# A nanobody against the edge of a bacterial STAS domain

The surface this nanobody covered on its target, a bacterial STAS domain-containing protein, comprised a short strand, the loops on either side, neighboring helices and the C-terminal tail.

Target: MNIQLRSSAKGYRLSLAGEIGYAQVNELYQVAQQIAENPKPTTIEWENLHAIHYAGVQVLMALGKSLQNHNLPLRYKEPAPDLYAQLERYGLWQAMIES

Starting nanobody: QVQLVESGGGLVQAGGSLRLSCGASGTTLTPYKMGWYRQASGKQRELVASITIDGSTNYADSVKGRFTISRDNAKNTVYLQMNSLKPEDTAVYYCKATLISGLTLEHYWGQGTQVTVSS

In silico complex, binder last:
Amino acid sequence: MNIQLRSSAKGYRLSLAGEIGYAQVNELYQVAQQIAENPKPTTIEWENLHAIHYAGVQVLMALGKSLQNHNLPLRYKEPAPDLYAQLERYGLWQAMIES
Amino acid sequence: QVQLVESGGGLVQAGGSLRLSCGASGTTLTPYKMGWYRQASGKQRELVASITIDGSTNYADSVKGRFTISRDNAKNTVYLQMNSLKPEDTAVYYCKATLISGLTLEHYWGQGTQVTVSS
């Protein structure tokens, strides 16, 4: 399972694993819409994610803006080193810090 | 649980001044990049000012020379000094804290304080 959403009283945990290629972006978007419709504090767990399409990063950033509109915290757990290198190479890590 | 609480908002005449404060509980603010954002009714939330861990500042063009962000880590507080206020500065002002710990990234928001500038 590349994308799993879990809900509790404390908020959401959105787990991303394997690869979020172009084929998986629509599923990620649908999950982000579920969060946006009933917003809670959200943690992105991507320790086992090795690659993400640029459109998937855009979905995560849009989710962040949705949570911002509700003043809800957003936490990204530590990415795998190869994912971090990918995000940093394309300037996406800095964009997530700034968002 | 990190909680941010803004204070110091209110009604002020154009040309006046206000000082906003953002206090934190559940953490110390020392390792956080801090920012002030504002959201006017019906508008997108926009960055007003930010201050890094080492004290470097950044300002929106619309507030440069009028607003000053500062931090007092000993008091666990961030400030926004707002001078020469204009009606266009009317908005809810939000404090934001961003933590980078290793490669973990966390964003926290306050609940906001209303600033209303009358003409």
């Amino acid at each position: 399972m590349n994308i799993q959403l879990r809900s509790s009283a404390k908020g959401y945990r959105l787990s991303l694993a394997g690869e979020i290629g172009y084929a998986q972006v629509n599923e990620l978007y649908q999950v982000a819409q579920q969060i946006a419709e009933n917003p809670k504090p959200t943690t992105i767990e991507w320790e086992n994610l090795h690659a993400i399409h640029y459109a998937g990063v855009q979905v995560l950033m849009a989710l962040g803006k949705s949570l911002q509109n509700h003043n809800l915290p957003l936490r990204y757990k530590e990415p795998a080193p190869d994912l971090y290198a990918q995000l940093e190479r394309y300037g996406l890590w800095q964009a997530m810090i700034e968002s | 649980q990190v909680q941010l609480v803004e204070s110091g908002g209110g009604l002020v005449q154009a040309g006046g001044s206000l000082r906003l404060s953002c206090g934190a509980s559940g953490t110390t603010l020392t390792p956080y990049k801090m920012g002030w954002y504002r959201q006017a009714s019906g508008k997108q939330r926009e960055l007003v000012a930010s201050i890094t861990i080492d004290g470097s500042t950044n300002y929106a063009d619309s507030v440069k020379g009028r607003f000053t962000i500062s931090r007092d880590n000993a008091k666990n507080t961030v400030y926004l000094q707002m001078n020469s206020l204009k009606p266009e500065d009317t908005a809810v002002y939000y404090c934001k804290a961003t933590l980078i710990s290793g490669l973990t990234l966390e964003h926290y928001w306050g609940q906001g304080t209303q600033v209303t500038v009358s003409s």

Numbering is sequential along each chain, with no antibody scheme applied. All structures and binding changes here were computed rather than measured.

Initially, the binder's CDR3 paired with the target strand at Leu74 and Tyr76, while its framework met target Gln68 and Asn71. Each candidate was made from, and compared with, the current lead.

## 1. Positions 105 and 106

Following substitution of threonine in place of Leu105 and leucine in place of Glu106, predicted binding fell sharply. In the binder's CDR3, Leu105 had rested against target Tyr76, Met96 and Ile97, and Glu106 had formed a salt bridge with target Arg75. The candidate could not be placed reliably, and either mutation might have been responsible.

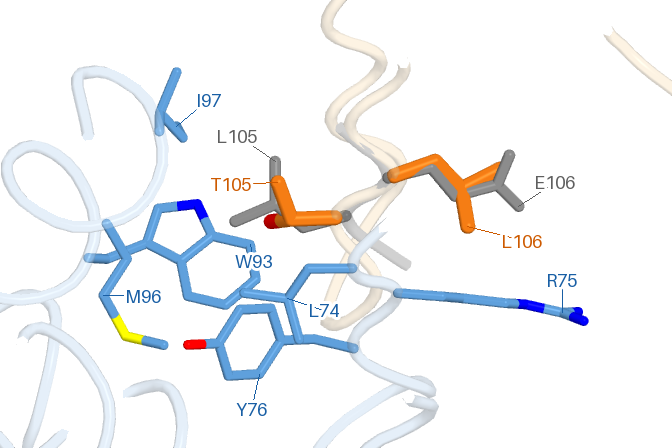
Thr105 and Leu106 near target Arg75, Tyr76 and Ile97, with old side chains gray, new ones orange and target residues blue. Here and below, any dashes link polar atoms that lie close in one sampled model; the discussion ignores those that don't recur across predictions.

## 2. Positions 33 and 108

Leucine in place of Lys33 with tryptophan in place of Tyr108 was evaluated, and the prediction was strongly unfavorable. No dependable complex emerged. Leucine could not replace the salt bridge from CDR1 to target Glu98, though the bulkier ring beside target Pro73 may also have contributed.

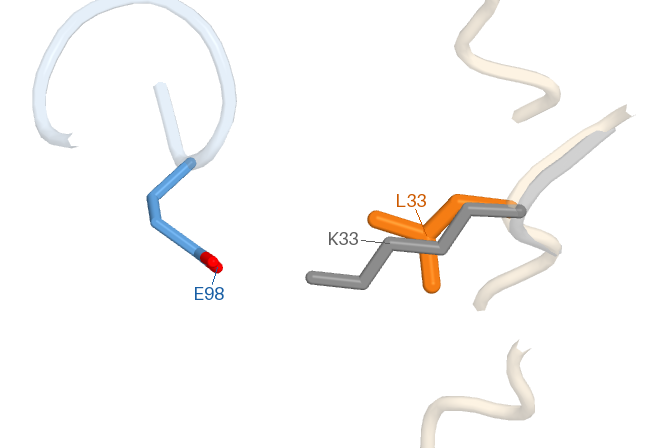
Leucine in place of Lys33, near target Glu98.

## 3. Positions 33 and 100

Here isoleucine in place of Lys33 and histidine in place of Ile100 were examined. Modelled binding was greatly diminished, and the pose was uncertain. The charge facing target Glu98 was again removed, while a polar ring replaced CDR3's hydrophobic contact with target Ile97.

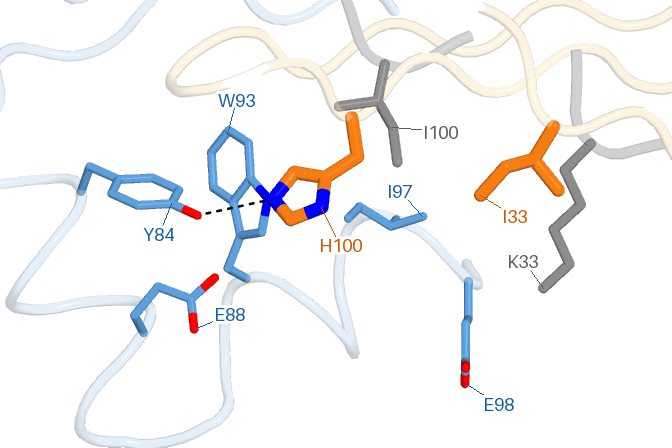
His100 and Ile33 with target Trp93, Ile97 and Glu98.

## 4. Positions 104 and 108

With aspartate in place of Thr104 and tryptophan in place of Tyr108, predicted binding was reduced. Threonine had only grazed the target, whereas aspartate formed a salt bridge with target Arg75 and touched Lys77. Tryptophan still met target Pro73, so these contacts did not explain the decline.

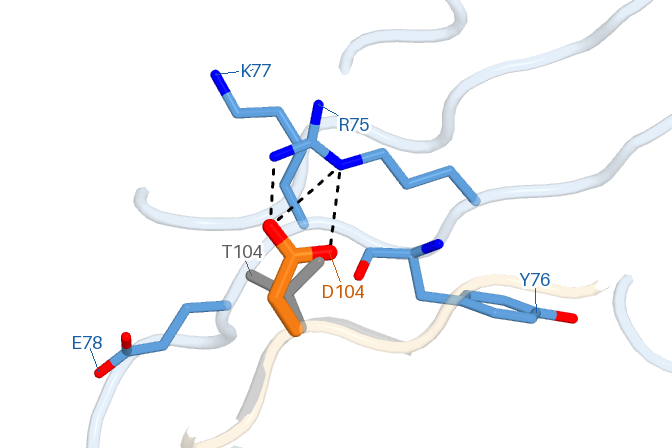
Aspartate in place of Thr104, near target Arg75 and Lys77.

## 5. Positions 106 and 108

For aspartate in place of Glu106 and arginine in place of Tyr108, the computed call was unfavorable. The shorter acid still touched target Arg75 but lost the salt bridge. The new arginine kept contact with target Pro73, although a positive charge so near Arg75 may have been unwelcome.

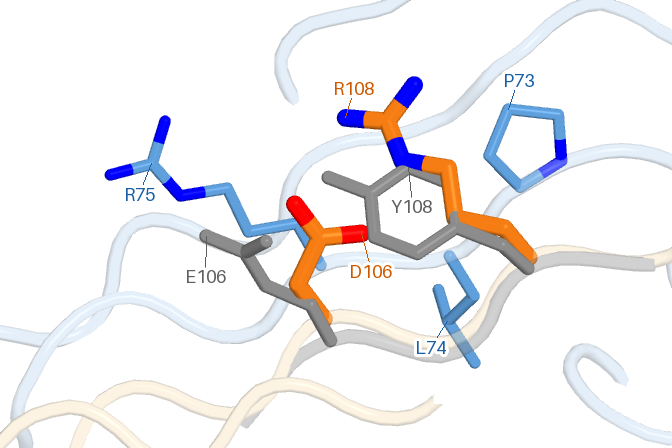
Asp106 and Arg108 beside target Pro73 and Arg75.

## 6. Positions 103 and 107

Phenylalanine in place of Leu103 and serine in place of His107 were examined together, and greatly diminished expected binding. The binder's Leu103 had nestled among target Glu78, Pro79, Tyr84 and Trp93, and His107 had hydrogen-bonded to the backbone of target Met96. With no trustworthy pose, crowding by the ring and loss of that bond both remained possible causes.

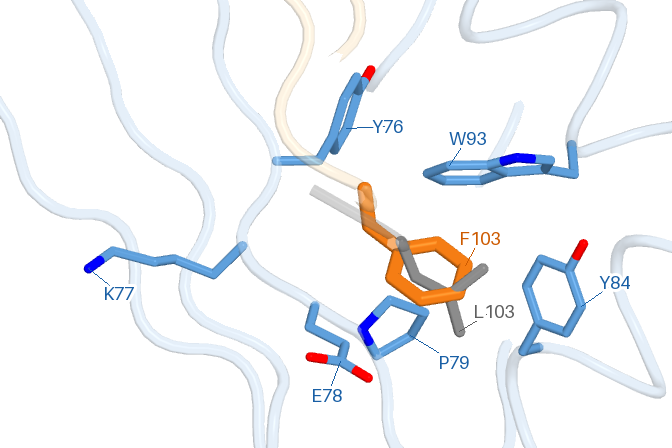
Phenylalanine in place of Leu103, among target Glu78, Pro79, Tyr84 and Trp93.

## 7. Positions 104 and 107

Following introduction of aspartate in place of Thr104 and threonine in place of His107, predicted binding was enhanced. Aspartate again paired with target Arg75. Threonine kept the strand pairing and hydrogen-bonded to the backbone of target Leu74 instead of Met96, while binder Leu105 lost touch with Met96. Neither mutation could be credited alone, and both entered the current lead.

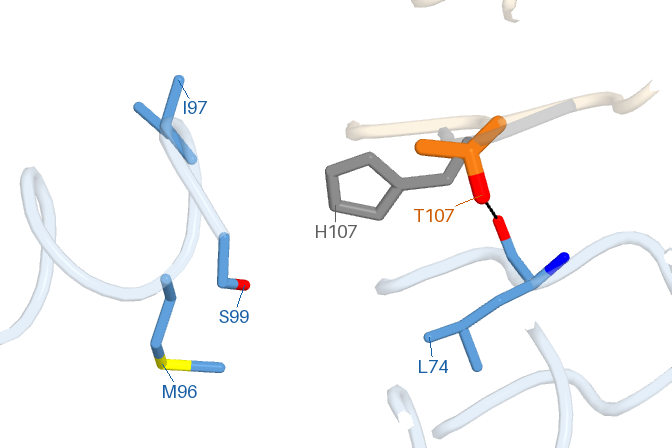
Threonine in place of His107, near target Leu74 and Met96.

## 8. Position 103

Glycine in place of Leu103 was evaluated alone, and the prediction was strongly unfavorable. The model found no convincing arrangement. Glycine removed the side chain lying against target Pro79, Tyr84 and Trp93, suggesting that this patch helped anchor CDR3.

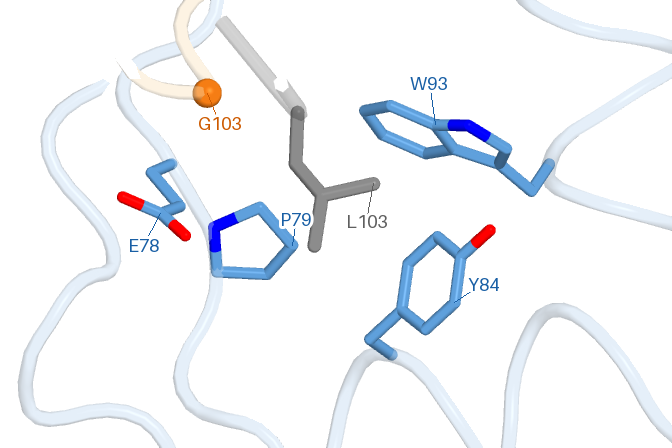
Glycine in place of Leu103, beside target Pro79, Tyr84 and Trp93.

## 9. Position 96

Here threonine in place of Lys96 was examined. Computed binding was greatly diminished, with no reliable pose. This lysine at the base of CDR3 had hydrogen-bonded to the backbone of the target's terminal Ser99, which threonine was probably too short to reach.

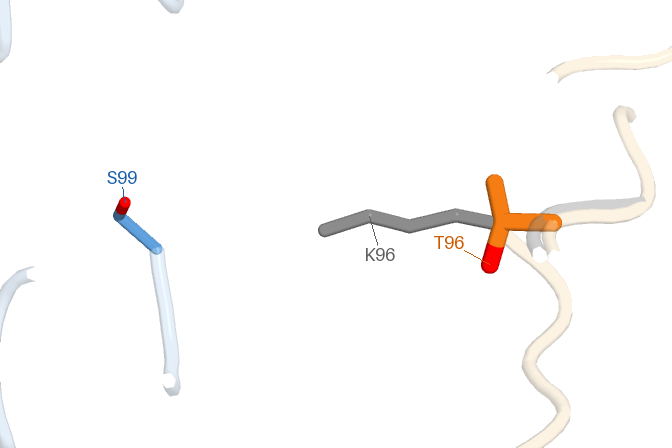
Threonine in place of Lys96, near target Ser99.

## 10. Positions 106 and 107

With asparagine in place of Glu106 and valine in place of Thr107, predicted binding was essentially unaltered. Asparagine touched target Arg75 without a salt bridge, and valine lost threonine's extra hydrogen bond while keeping the backbone pairing with target Leu74. Both lost interactions appeared dispensable here. The current lead was retained.

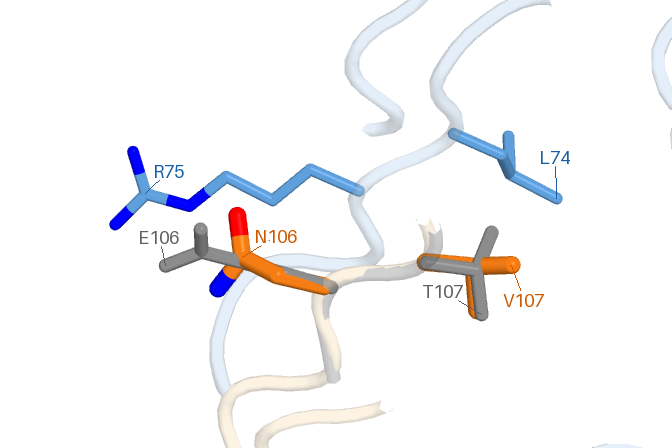
Asn106 and Val107 beside target Leu74 and Arg75.

## 11. Positions 103 and 104

For glycine in place of Leu103 with glutamate in place of Asp104, the modelled call was strongly unfavorable. The complex was too uncertain to show whether the longer acid still met target Arg75. Glycine alone had done similar damage, so little could be learned about glutamate.

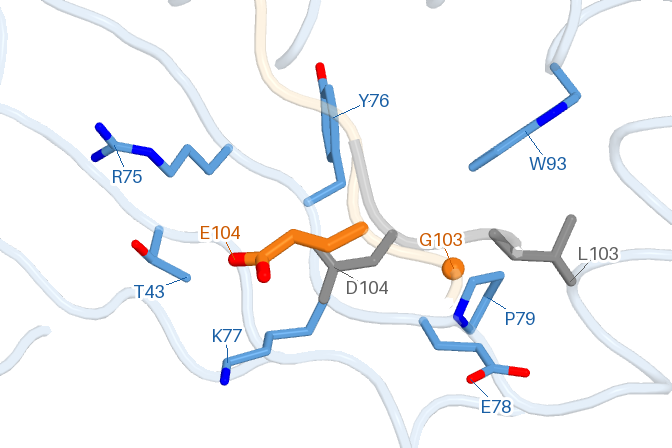
Gly103 and Glu104 near target Arg75, Pro79 and Trp93.

## 12. Position 103

Alanine in place of Leu103 was examined next, and sharply diminished expected binding. Again the binder had no well-defined placement. A methyl group apparently could not span the distance to target Tyr84 and Trp93, which also argued that glycine's flexibility had not been the whole problem.

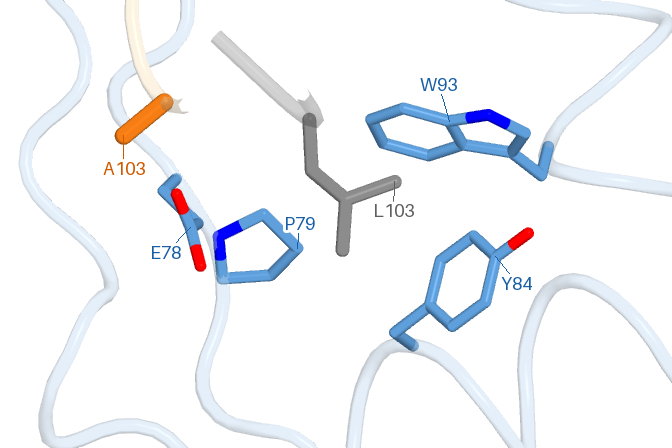
Alanine in place of Leu103, facing target Tyr84 and Trp93.

## 13. Positions 103 and 104

Following substitution of asparagine in place of Leu103 and glutamate in place of Asp104, predicted binding dropped steeply. No credible pose was obtained. Asparagine approaches leucine in size, but its polar amide probably suited the target's aromatic patch poorly. Glutamate's share remained unresolved.

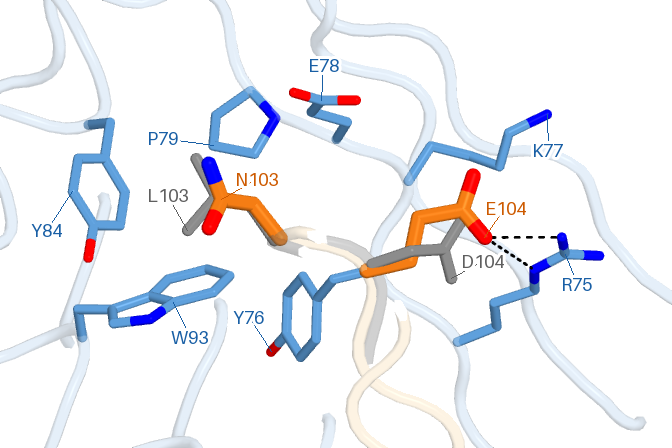
Asn103 and Glu104 near target Arg75, Tyr84 and Trp93.

## 14. Position 29

Serine in place of Leu29 was evaluated, and the prediction was strongly favorable. Neither residue at this CDR1 position made steady contact with the target, but nearby binder Tyr32 now leaned against target Ile97. The effect was presumably indirect, perhaps through the way CDR1 settled. Ser29 joined the current lead.

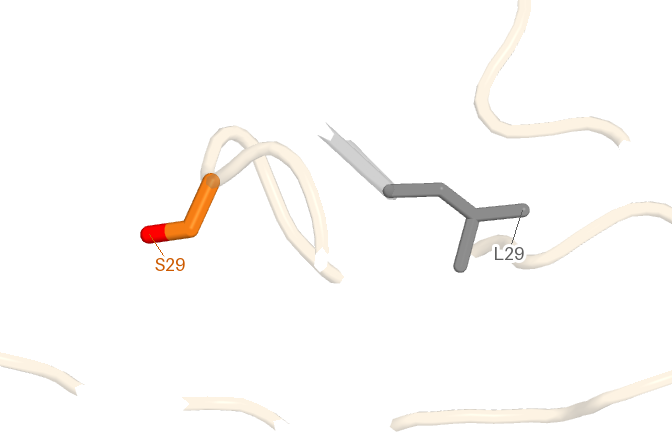
Serine in place of Leu29, with the old binder overlaid on the new pose and no target residue close enough to draw.

## 15. Positions 98 and 107

Here valine in place of Thr98 and histidine in place of Thr107 were examined, and modelled binding was enhanced. Binder residue 98 only brushed target Ile97, before and after. The restored histidine regained its hydrogen bond to target Met96 and also contacted Ile97.

Elsewhere, binder Asp104 switched its salt bridge from target Arg75 to Lys77 and hydrogen-bonded to the Glu78 backbone, while binder Leu103 lost contact with target Trp93. Both mutations were carried forward, their separate contributions unknown.

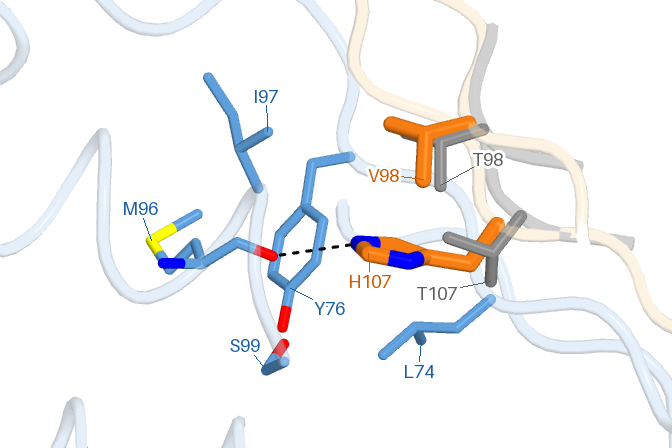
His107 and Val98 near target Leu74, Met96 and Ile97.

## 16. Positions 103 and 106

With glutamate in place of Leu103 and aspartate in place of Glu106, predicted binding was greatly reduced, and the pose became unreliable. Leucine had lain against target Glu78 and Tyr84, so an acid there plausibly met repulsion. Binder Glu106 had by then been touching target Arg75 without a salt bridge.

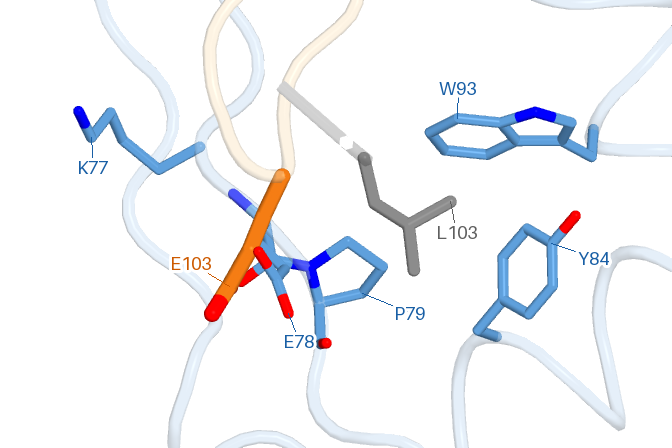
Glutamate in place of Leu103, near target Glu78 and Tyr84.

## 17. Positions 32 and 108

For leucine in place of Tyr32 and phenylalanine in place of Tyr108, the computed call was strongly unfavorable. Leucine still met target Ile97. Phenylalanine kept target Pro73 but lost tyrosine's contact and hydrogen bond with Arg75. Binder Arg45 lay less closely against target Gln68, while binder Val98 gained contact with Ile97 and Glu106 regained its salt bridge. These mixed changes did not explain so large a drop.

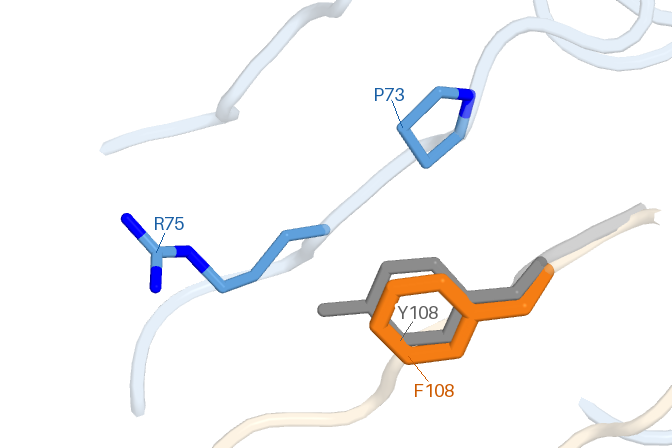
Phenylalanine in place of Tyr108, beside target Pro73 and Arg75.

## 18. Positions 32 and 108

Glutamine in place of Tyr32 and valine in place of Tyr108 were examined, and left expected binding about the same. They only skimmed target Ile97 and Pro73, respectively. Perhaps in compensation, binder Leu103 recovered target Trp93, while Asp104 returned from target Lys77 and Glu78 to Arg75. Neither tyrosine therefore seemed indispensable, but the current lead stayed.

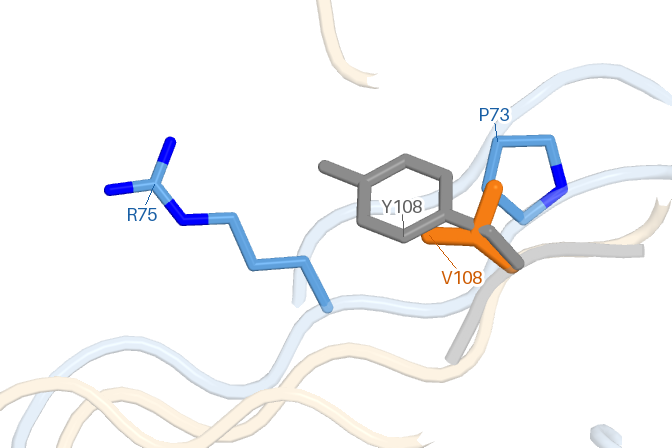
Valine in place of Tyr108, near target Pro73 and Arg75.

## 19. Positions 103 and 107

Following introduction of lysine in place of Leu103 and leucine in place of His107, predicted binding was reduced. Lysine preserved contact with target Glu78 and Tyr84, probably through its long aliphatic stem. Leucine kept the strand pairing but lost histidine's contacts with target Met96 and Ile97. Binder Glu106 regained its salt bridge to target Arg75, while Tyr108 lost its hydrogen bond there. Neither mutation was kept.

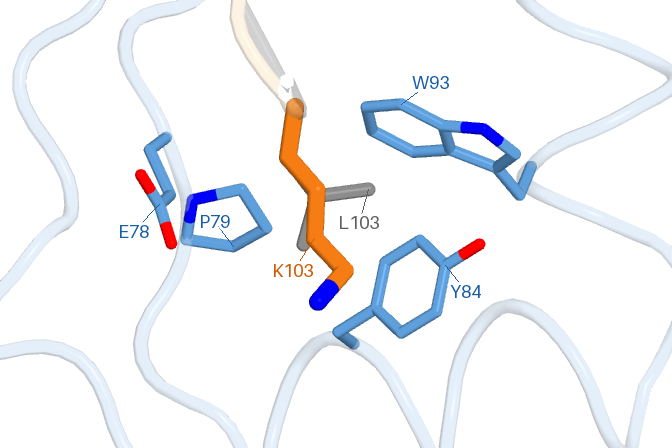
Lysine in place of Leu103, among target Glu78, Pro79 and Tyr84.

## What this target wants from a binder

The best design was candidate 15, with serine in place of Leu29, valine in place of Thr98 and aspartate in place of Thr104. It had a confidently modelled interface and was predicted to bind far better than the starting nanobody.

Final nanobody: QVQLVESGGGLVQAGGSLRLSCGASGTTSTPYKMGWYRQASGKQRELVASITIDGSTNYADSVKGRFTISRDNAKNTVYLQMNSLKPEDTAVYYCKAVLISGLDLEHYWGQGTQVTVSS

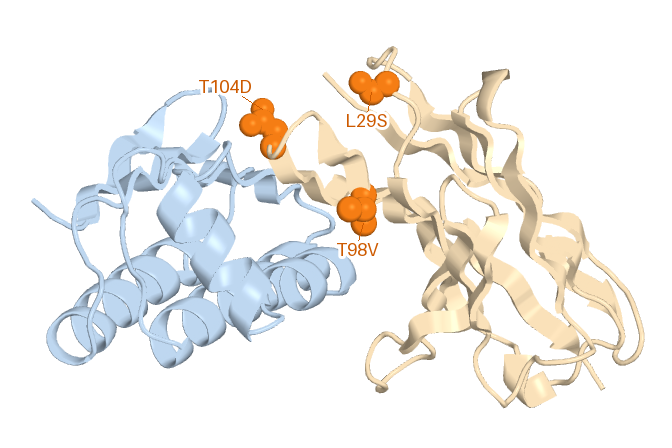
The final complex, with the target pale blue, the binder pale orange and side chains differing from the start as orange spheres.

The predictions favored a CDR3 that paired with the target strand through the backbones of binder residues 105 and 107. Around that pairing, they favored leucine at 103 against target Tyr84, and Lys96 reaching the target's C-terminus, both supported by single mutations. Binder Leu105 and Ile100 on the hydrophobic surface around target Ile97, and Lys33 opposite target Glu98, also looked important, though they were only changed in pairs. Framework Arg45, Tyr94 and Trp109 covered target Gln68 and Asn71 but were never varied.

The favored combination also included aspartate at 104 near target Arg75 and Lys77, histidine at 107, and serine at 29, away from the contact surface. Binder positions 32, 106 and 108 tolerated some combinations but not others.

The clearest things to avoid were shrinking Leu103 and replacing Lys96 with a short side chain. Candidates with asparagine, glutamate or phenylalanine at 103, or a hydrophobic residue at 33, were also predicted to bind far worse, although each carried a second mutation.